User: The target is a Staphylococcus protein with a ribosomal protein eL8/eL30/eS12/Gadd45 domain.

Target sequence: MTKQQIFNFLGLAMRARKVKSGEAVLLTEIKKQQAKLVILASDASENSLKNIKNKCETYNVPFRIFGTRAELGQSLGKAERVNVGVTDIGFASKLVSMIDEYSKE

Starting nanobody: QVQLQESGGGLVQAGDSLRLSCAASGRTSSLDTMGWFRQAPGKEREFVAGIRLKGGRTHYADFVKGRFTISRDNVKNTVYLQMNSLKPEDTAVYYCAAERGYGGTLQEPFVSYWGQGTQVTVSS

Modelled complex:
């Protein structure tokens, strides 16, 4: 499992319209139980991550720290992204499996 | 690369207590969250309780209503489920579950490892 394979799969989820980004949008998706996984950039500030992490905990939404802001943005065809929400359980569970396997390597 | 071994199940009377244990072995340093699910005959497996291995934050299903307490022994890599005031409807196979990676919620699609289960039977 490579880092690029994970970003490619995230891009597939984006093209399938199963990805949201942007803090305000994502906080709404977390509260509505539409976000099934949140991916947080490894180089994001603690303050920017704290609010998202707290909401994930409150609404029982899993999250993972994976990729830099630049890498996350690039995988979606966009500018830098601090946070990314995956709104489909199939994509979410597969991404978690891939990220967790990558972290073992 | 992680194995989960449950113990402590058995046959008890309504109102009794039981303590379940789940010992984790192997590459346990990657685990973030452990906990318990249960499955009664003819029913779907359902979440019971979870605990963060770092920090110890706990989470319980609504049906627990304060009767069950989850805890962890960091030295033994073991989690426990103390079940008090048991009812016949608590009869089920109880499964230990563990999730890798930071930020886990112990939801069934994200569970990384399962135990083999231990039977709890509560007679009226």
């Amino acid at each position: 499992m490579t880092k690029q394979q994970i970003f490619n799969f995230l891009g597939l989820a984006m093209r399938a319209r199963k990805v949201k980004s942007g803090e305000a949008v994502l906080l709404t998706e977390i509260k509505k139980q539409q976000a099934k996984l949140v991916i947080l950039a490894s180089d994001a500030s603690e303050n920017s991550l704290k609010n998202i992490k707290n909401k994930c905990e409150t609404y029982n939404v899993p999250f993972r720290i994976f990729g830099t802001r630049a890498e996350l943005g690039q995988s979606l065809g966009k500018a830098e992204r601090v946070n990314v929400g995956v709104t489909d359980i199939g994509f979410a569970s597969k991404l978690v499996s891939m990220i967790d396997e990558y972290s073992k390597e | 690369q992680v194995q989960l071994q449950e113990s402590g199940g058995g046959l008890v009377q309504a109102g009794d207590s039981l303590r379940l244990s789940c010992a984790a072995s192997g590459r346990t340093s990657s685990l973030d969250t452990m906990g318990w699910f249960r499955q009664a005959p003819g029913k779907e497996r359902e979440f019971v309780a979870g605990i963060r291995l770092k920090g110890g934050r706990t989470h319980y299903a609504d049906f627990v209503k304060g009767r069950f307490t989850i805890s962890r022994d960091n030295v033994k890599n073991t989690v426990y489920l103390q079940m008090n005031s048991l009812k016949p409807e608590d009869t089920a196979v109880y499964y230990c579950a563990a999730e890798r990676g930071y930020g886990g919620t112990l939801q069934e699609p994200f569970v990384s490892y399962w135990g083999q289960g231990t039977q709890v039977t509560v007679s009226s």

How does the binder sit?

Expert: Mostly on its CDR3 loop. Numbering each chain sequentially, binder residues 100 to 107 follow the target's N60 to I65 stretch, while binder P109 and F110 cover a largely hydrophobic patch around target I89. In CDR2, R52 and R57 form salt bridges with target E57. All structures and outcomes here are computed predictions, not experimental measurements.

User: The first step is G103Q+G104L. Binder G103 makes a backbone hydrogen bond with target F63, and G104 grazes target R64. What happens?

Expert: It ranks far worse, with no reliable pose. The loop may lack room for these larger side chains together.

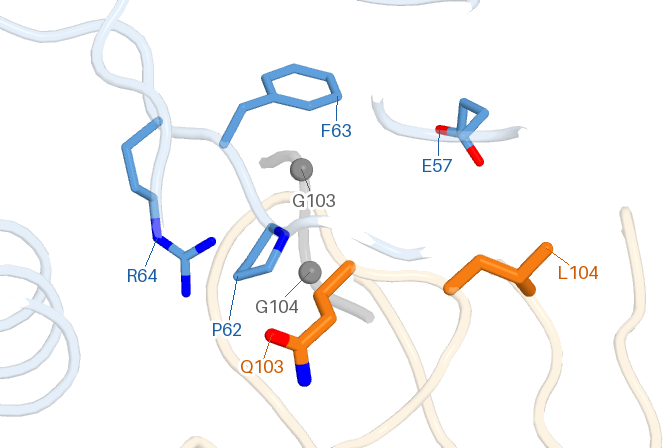
G103Q+G104L overlaid on the parent pose near target F63 and R64, with old side chains gray, new ones orange and target residues blue. Throughout, dashed lines are the polar contacts of just the one model drawn; only those that persist from model to model count as bonds in the text.

User: And T105W+F110L? T105 lies against target N60, V61 and P62; F110 covers P62, I89, A92, S93 and V96.

Expert: Predicted affinity is far lower, and the binding mode is uncertain. Leucine may underfill the patch, or tryptophan may crowd the loop.

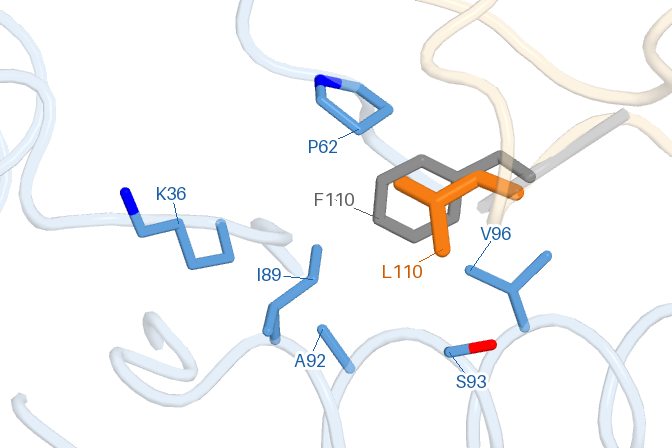
F110L beside target P62, I89 and V96.

User: What about R100H+Y102W? Both old residues hydrogen-bond to target R64 through their backbones. R100 also reaches target D100 and K104, while Y102 touches F63 and I65.

Expert: This ranks far worse, without a dependable placement. Arginine's lost reach or tryptophan's bulk could be responsible.

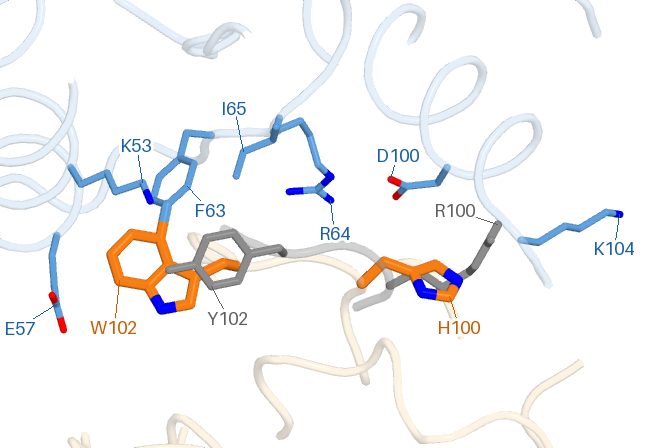
R100H+Y102W near target F63, R64 and D100.

User: E99L+Y102H changes that tyrosine again and removes E99's salt bridge with target R64. How does it fare?

Expert: It ranks better and becomes the parent sequence. L99 makes no lasting contact, but H102 hydrogen-bonds to target E57 and takes over G103's backbone bond with F63. The compact, polar ring may suit this spot, outweighing lost contacts that include Q107's bond to target N60, though neither edit is isolated.

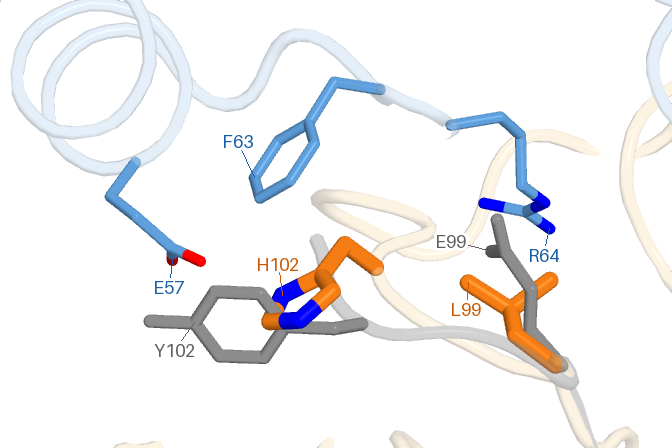
Y102H+E99L near target E57, F63 and R64, with the old binder overlaid on the new pose.

User: Next is R57K+G101Y+F110V. R57 now bonds to target E57's backbone, G101 skims R64, and F110 covers the hydrophobic patch.

Expert: Predicted affinity is much lower, and no clear pose emerges. Valine may be too small for the patch, but the other edits cloud that reading.

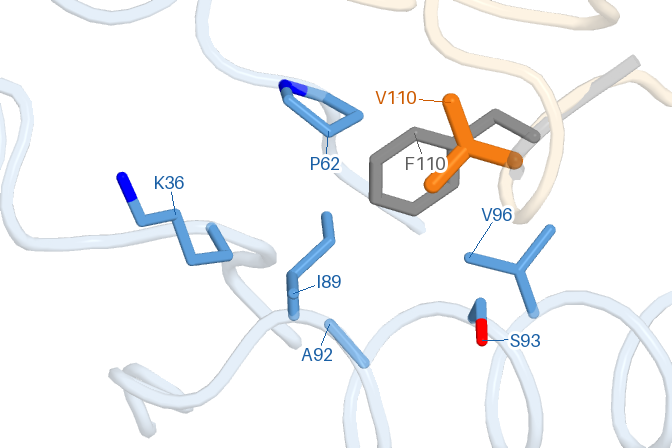
F110V facing target P62, I89 and V96.

User: And G104P+F110Y? G104 only brushes target N60 and P62, and F110 sits on its patch.

Expert: It ranks worse. P104 meets N60, while Y110 keeps the patch and adds a hydrogen bond to target K36's backbone. These contacts don't explain the decline.

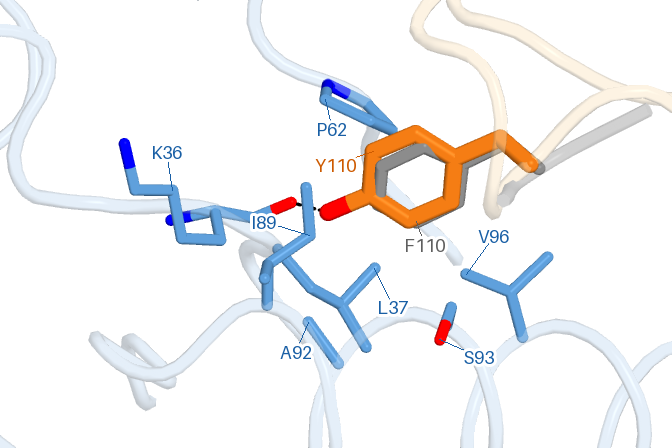
F110Y near target K36, P62 and I89.

User: What does H102Y+P109K do? H102 holds target E57, F63 and R64, and P109 rests on I89.

Expert: Predicted affinity is far lower, with no trustworthy pose. Tyrosine is tolerated in the starting design, which casts suspicion on putting charged, flexible lysine beside hydrophobic I89, without proving it.

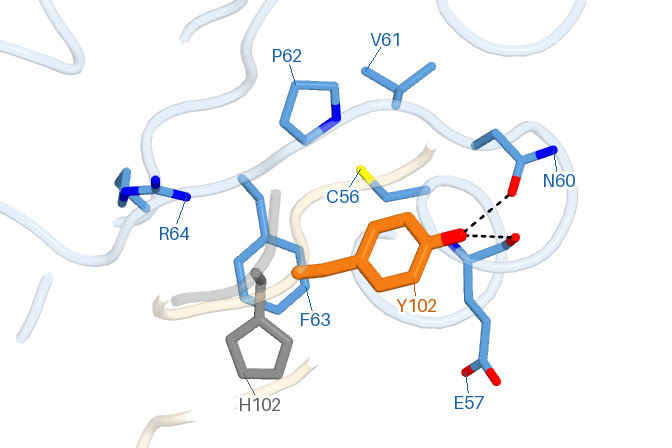
H102Y beside target E57, F63 and R64.

User: Consider G103T+T105H+F110Y. G103 now hardly contacts target P62 and R64, T105 touches N60, and F110 covers the patch.

Expert: Predicted affinity is higher, making this the parent sequence. T103 leans on P62 and hydrogen-bonds to R64, H105 bonds to N60, and Y110 again reaches K36's backbone. Binder R100 loses its bond to target D100. The added polar contacts plausibly help, but the edits share the credit.

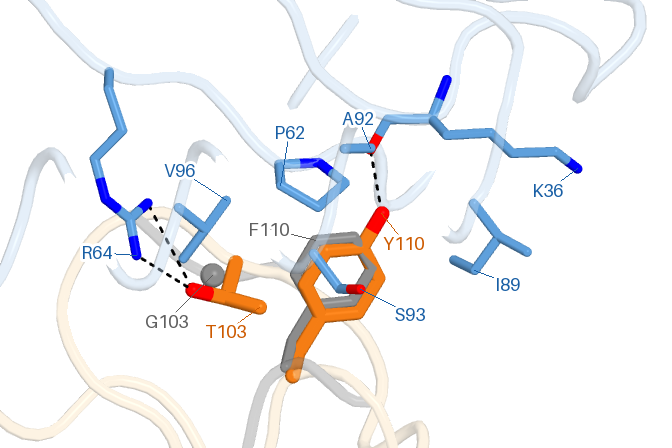
F110Y and G103T near target K36, P62 and R64.

User: Then H105L+Y110S, replacing the rings that contact target N60 and the hydrophobic patch?

Expert: It ranks much worse and cannot be placed reliably. Leucine's side chain cannot hydrogen-bond to N60, and serine probably leaves the patch bare.

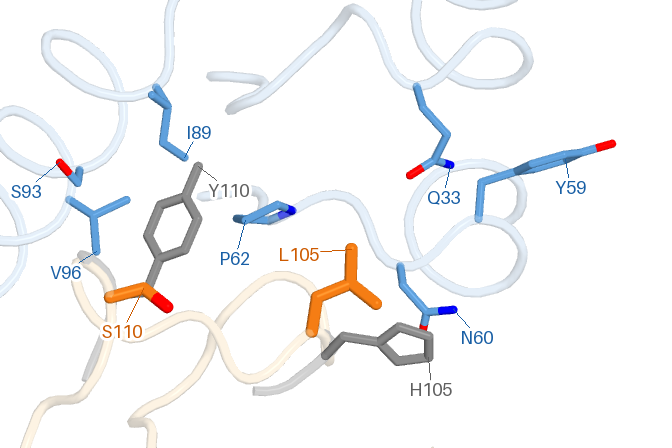
Y110S+H105L overlaid on the parent pose near target N60, P62 and I89.

User: How about L99Q+G104P? L99 has no persistent contact, and G104 just grazes target N60.

Expert: This ranks better and is the new parent sequence. Q99 also makes no lasting contact, but P104 nestles against N60 and V61. Binder R100 regains its bond to target D100, and H102 adds contacts with target C56 and F63's backbone. Proline may stiffen the loop usefully, although it also appears in a pair that ranks worse, so its neighbours or Q99 may matter.

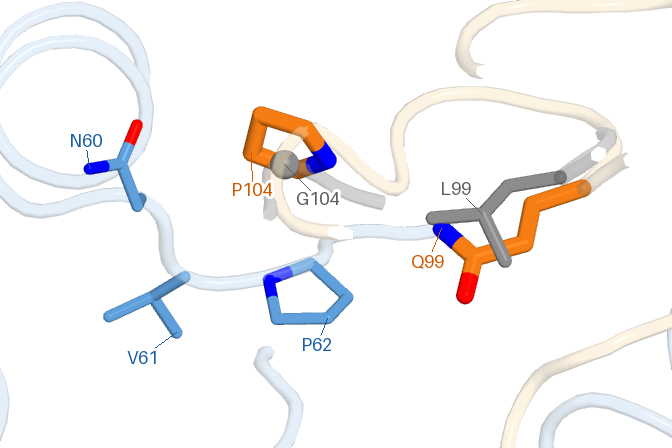
G104P+L99Q with target N60, V61 and P62.

User: And P104W+S112D? P104 lies on target N60 and V61; S112 has no stable contact.

Expert: Predicted affinity is far lower, and the pose is unresolved. Tryptophan may disrupt the loop, or aspartate may be repelled by target D100 and E101.

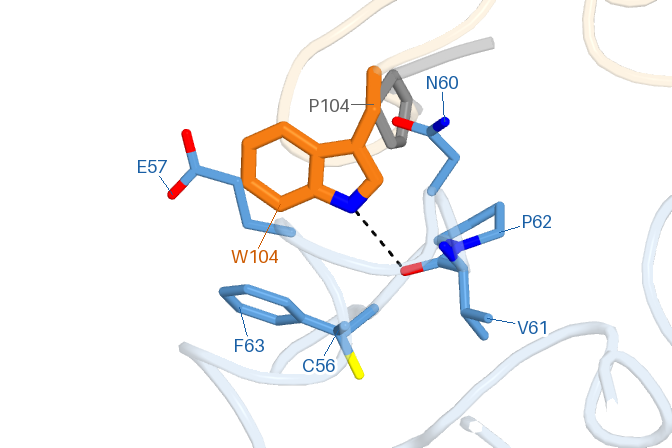
P104W near target N60, V61 and P62.

User: Take R100N+H102L+Y113K. R100 now contacts target R64 and D100 and forms a salt bridge with E105. H102 holds C56, E57, F63 and R64, and Y113 brushes E105.

Expert: It ranks far worse. N100 bonds to D100 but loses the salt bridge, L102 keeps backbone bonds but loses E57 and C56, and K113 makes no lasting contact. Weaker engagement of the acidic residues is a likely cause.

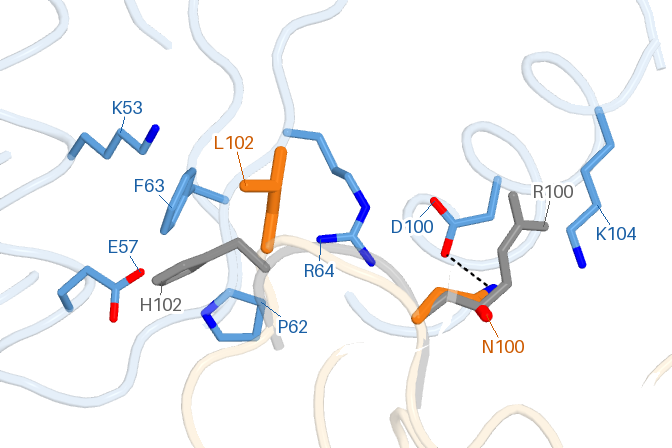
H102L and R100N near target E57, F63 and D100.

User: What of H102L+T103L+P104N? The old residues span target C56, E57 and N60 through R64.

Expert: Predicted affinity is much lower, with no convincing pose. The leucines forfeit side-chain hydrogen bonds to E57 and R64, and removing proline may loosen the loop.

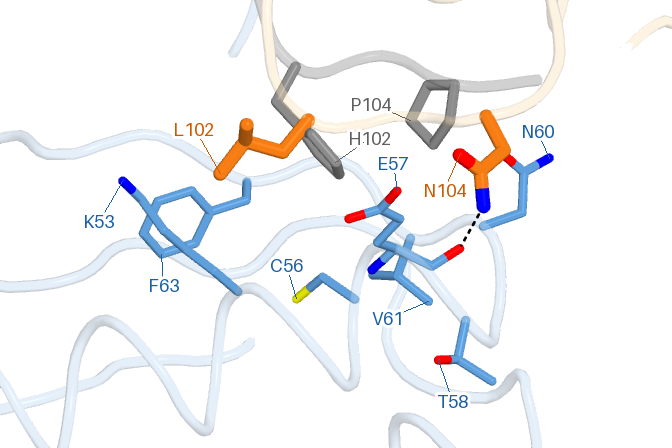
H102L and P104N near target E57, N60 and F63.

User: And R27S+G101D+Y110I? R27, in CDR1, skims target K104 and E105, G101 skims R64, and Y110 covers the patch and bonds to K36.

Expert: This ranks far worse, leaving the placement uncertain. Every step that removes the ring at 110 fares badly, though always alongside other edits.

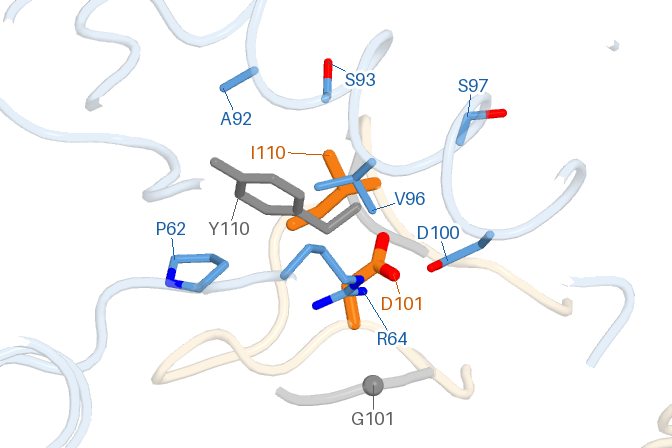
Y110I and G101D overlaid on the parent pose near target P62, R64 and V96.

User: What about R52K+S112F? R52 forms a salt bridge with target E57, and S112 has no regular partner.

Expert: Predicted affinity is lower. K52 keeps the bridge and F112 touches target D100 and E101, but H102 loses a bond to F63's backbone. That loss may matter, as may setting a nonpolar ring against acidic residues.

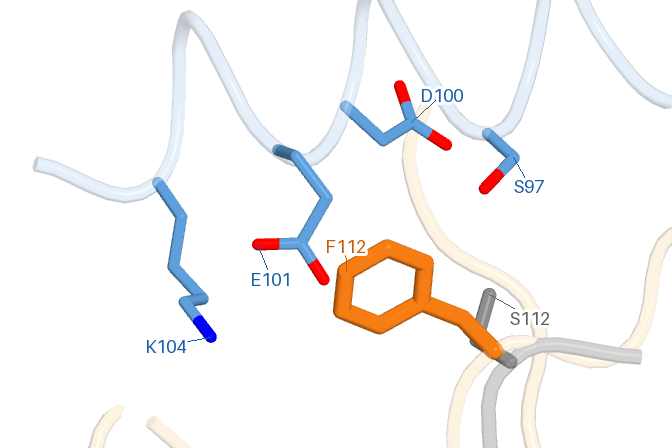
S112F beside target D100 and E101.

User: And R52I+R100Y+H102Y? R52 and H102 both engage target E57, while R100 pairs with E105.

Expert: It ranks far worse, without a credible pose. Removing both positive charges probably sacrifices attraction to these glutamates.

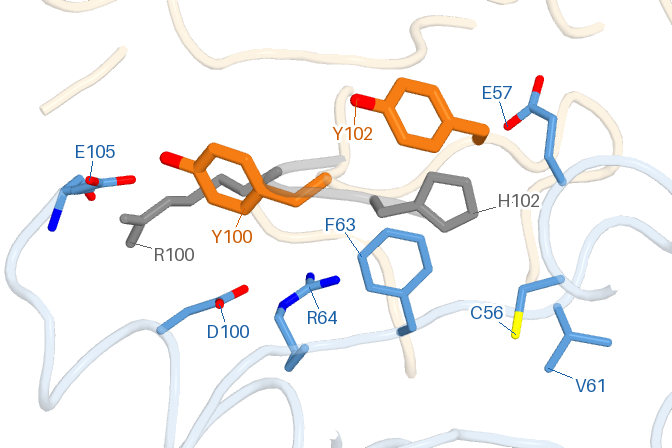
H102Y and R100Y overlaid on the parent pose near target E57, F63 and E105.

User: Which design is best overall?

Expert: The one carrying E99Q+Y102H+G103T+G104P+T105H+F110Y. It ranks far better than the start, with a confidently predicted interface.

Final sequence: QVQLQESGGGLVQAGDSLRLSCAASGRTSSLDTMGWFRQAPGKEREFVAGIRLKGGRTHYADFVKGRFTISRDNVKNTVYLQMNSLKPEDTAVYYCAAQRGHTPHLQEPYVSYWGQGTQVTVSS

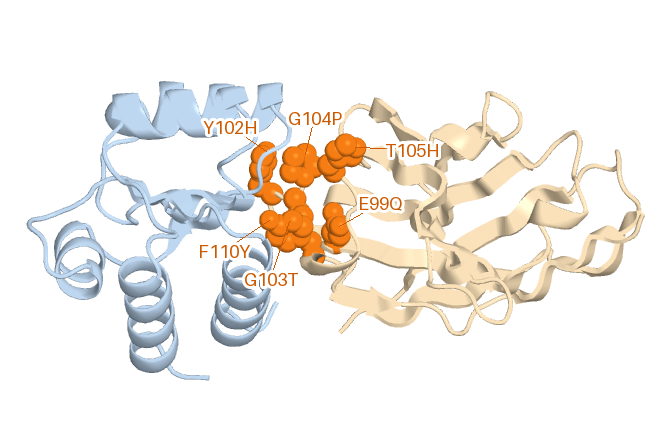
The final complex, with the target pale blue, the binder pale orange and side chains that differ from the start as orange spheres.

User: So what does this target want?

Expert: The predictions favor a CDR3 that hydrogen-bonds to the target's F63 and R64 strand, with histidine at binder 102 also reaching target E57. They favor small, polar T103 against target P62 and R64, and rigid P104 and polar H105 against target N60. Arginines at binder 52 and 100 pair with target E57 and E105. The hydrophobic patch suits proline at binder 109 and an aromatic ring at 110, where tyrosine also reaches target K36.

They disfavor shrinking 110, removing those positive charges, replacing G101, or putting leucine or tryptophan at 102 to 105. Since every step combines edits, these preferences for individual positions remain inferences.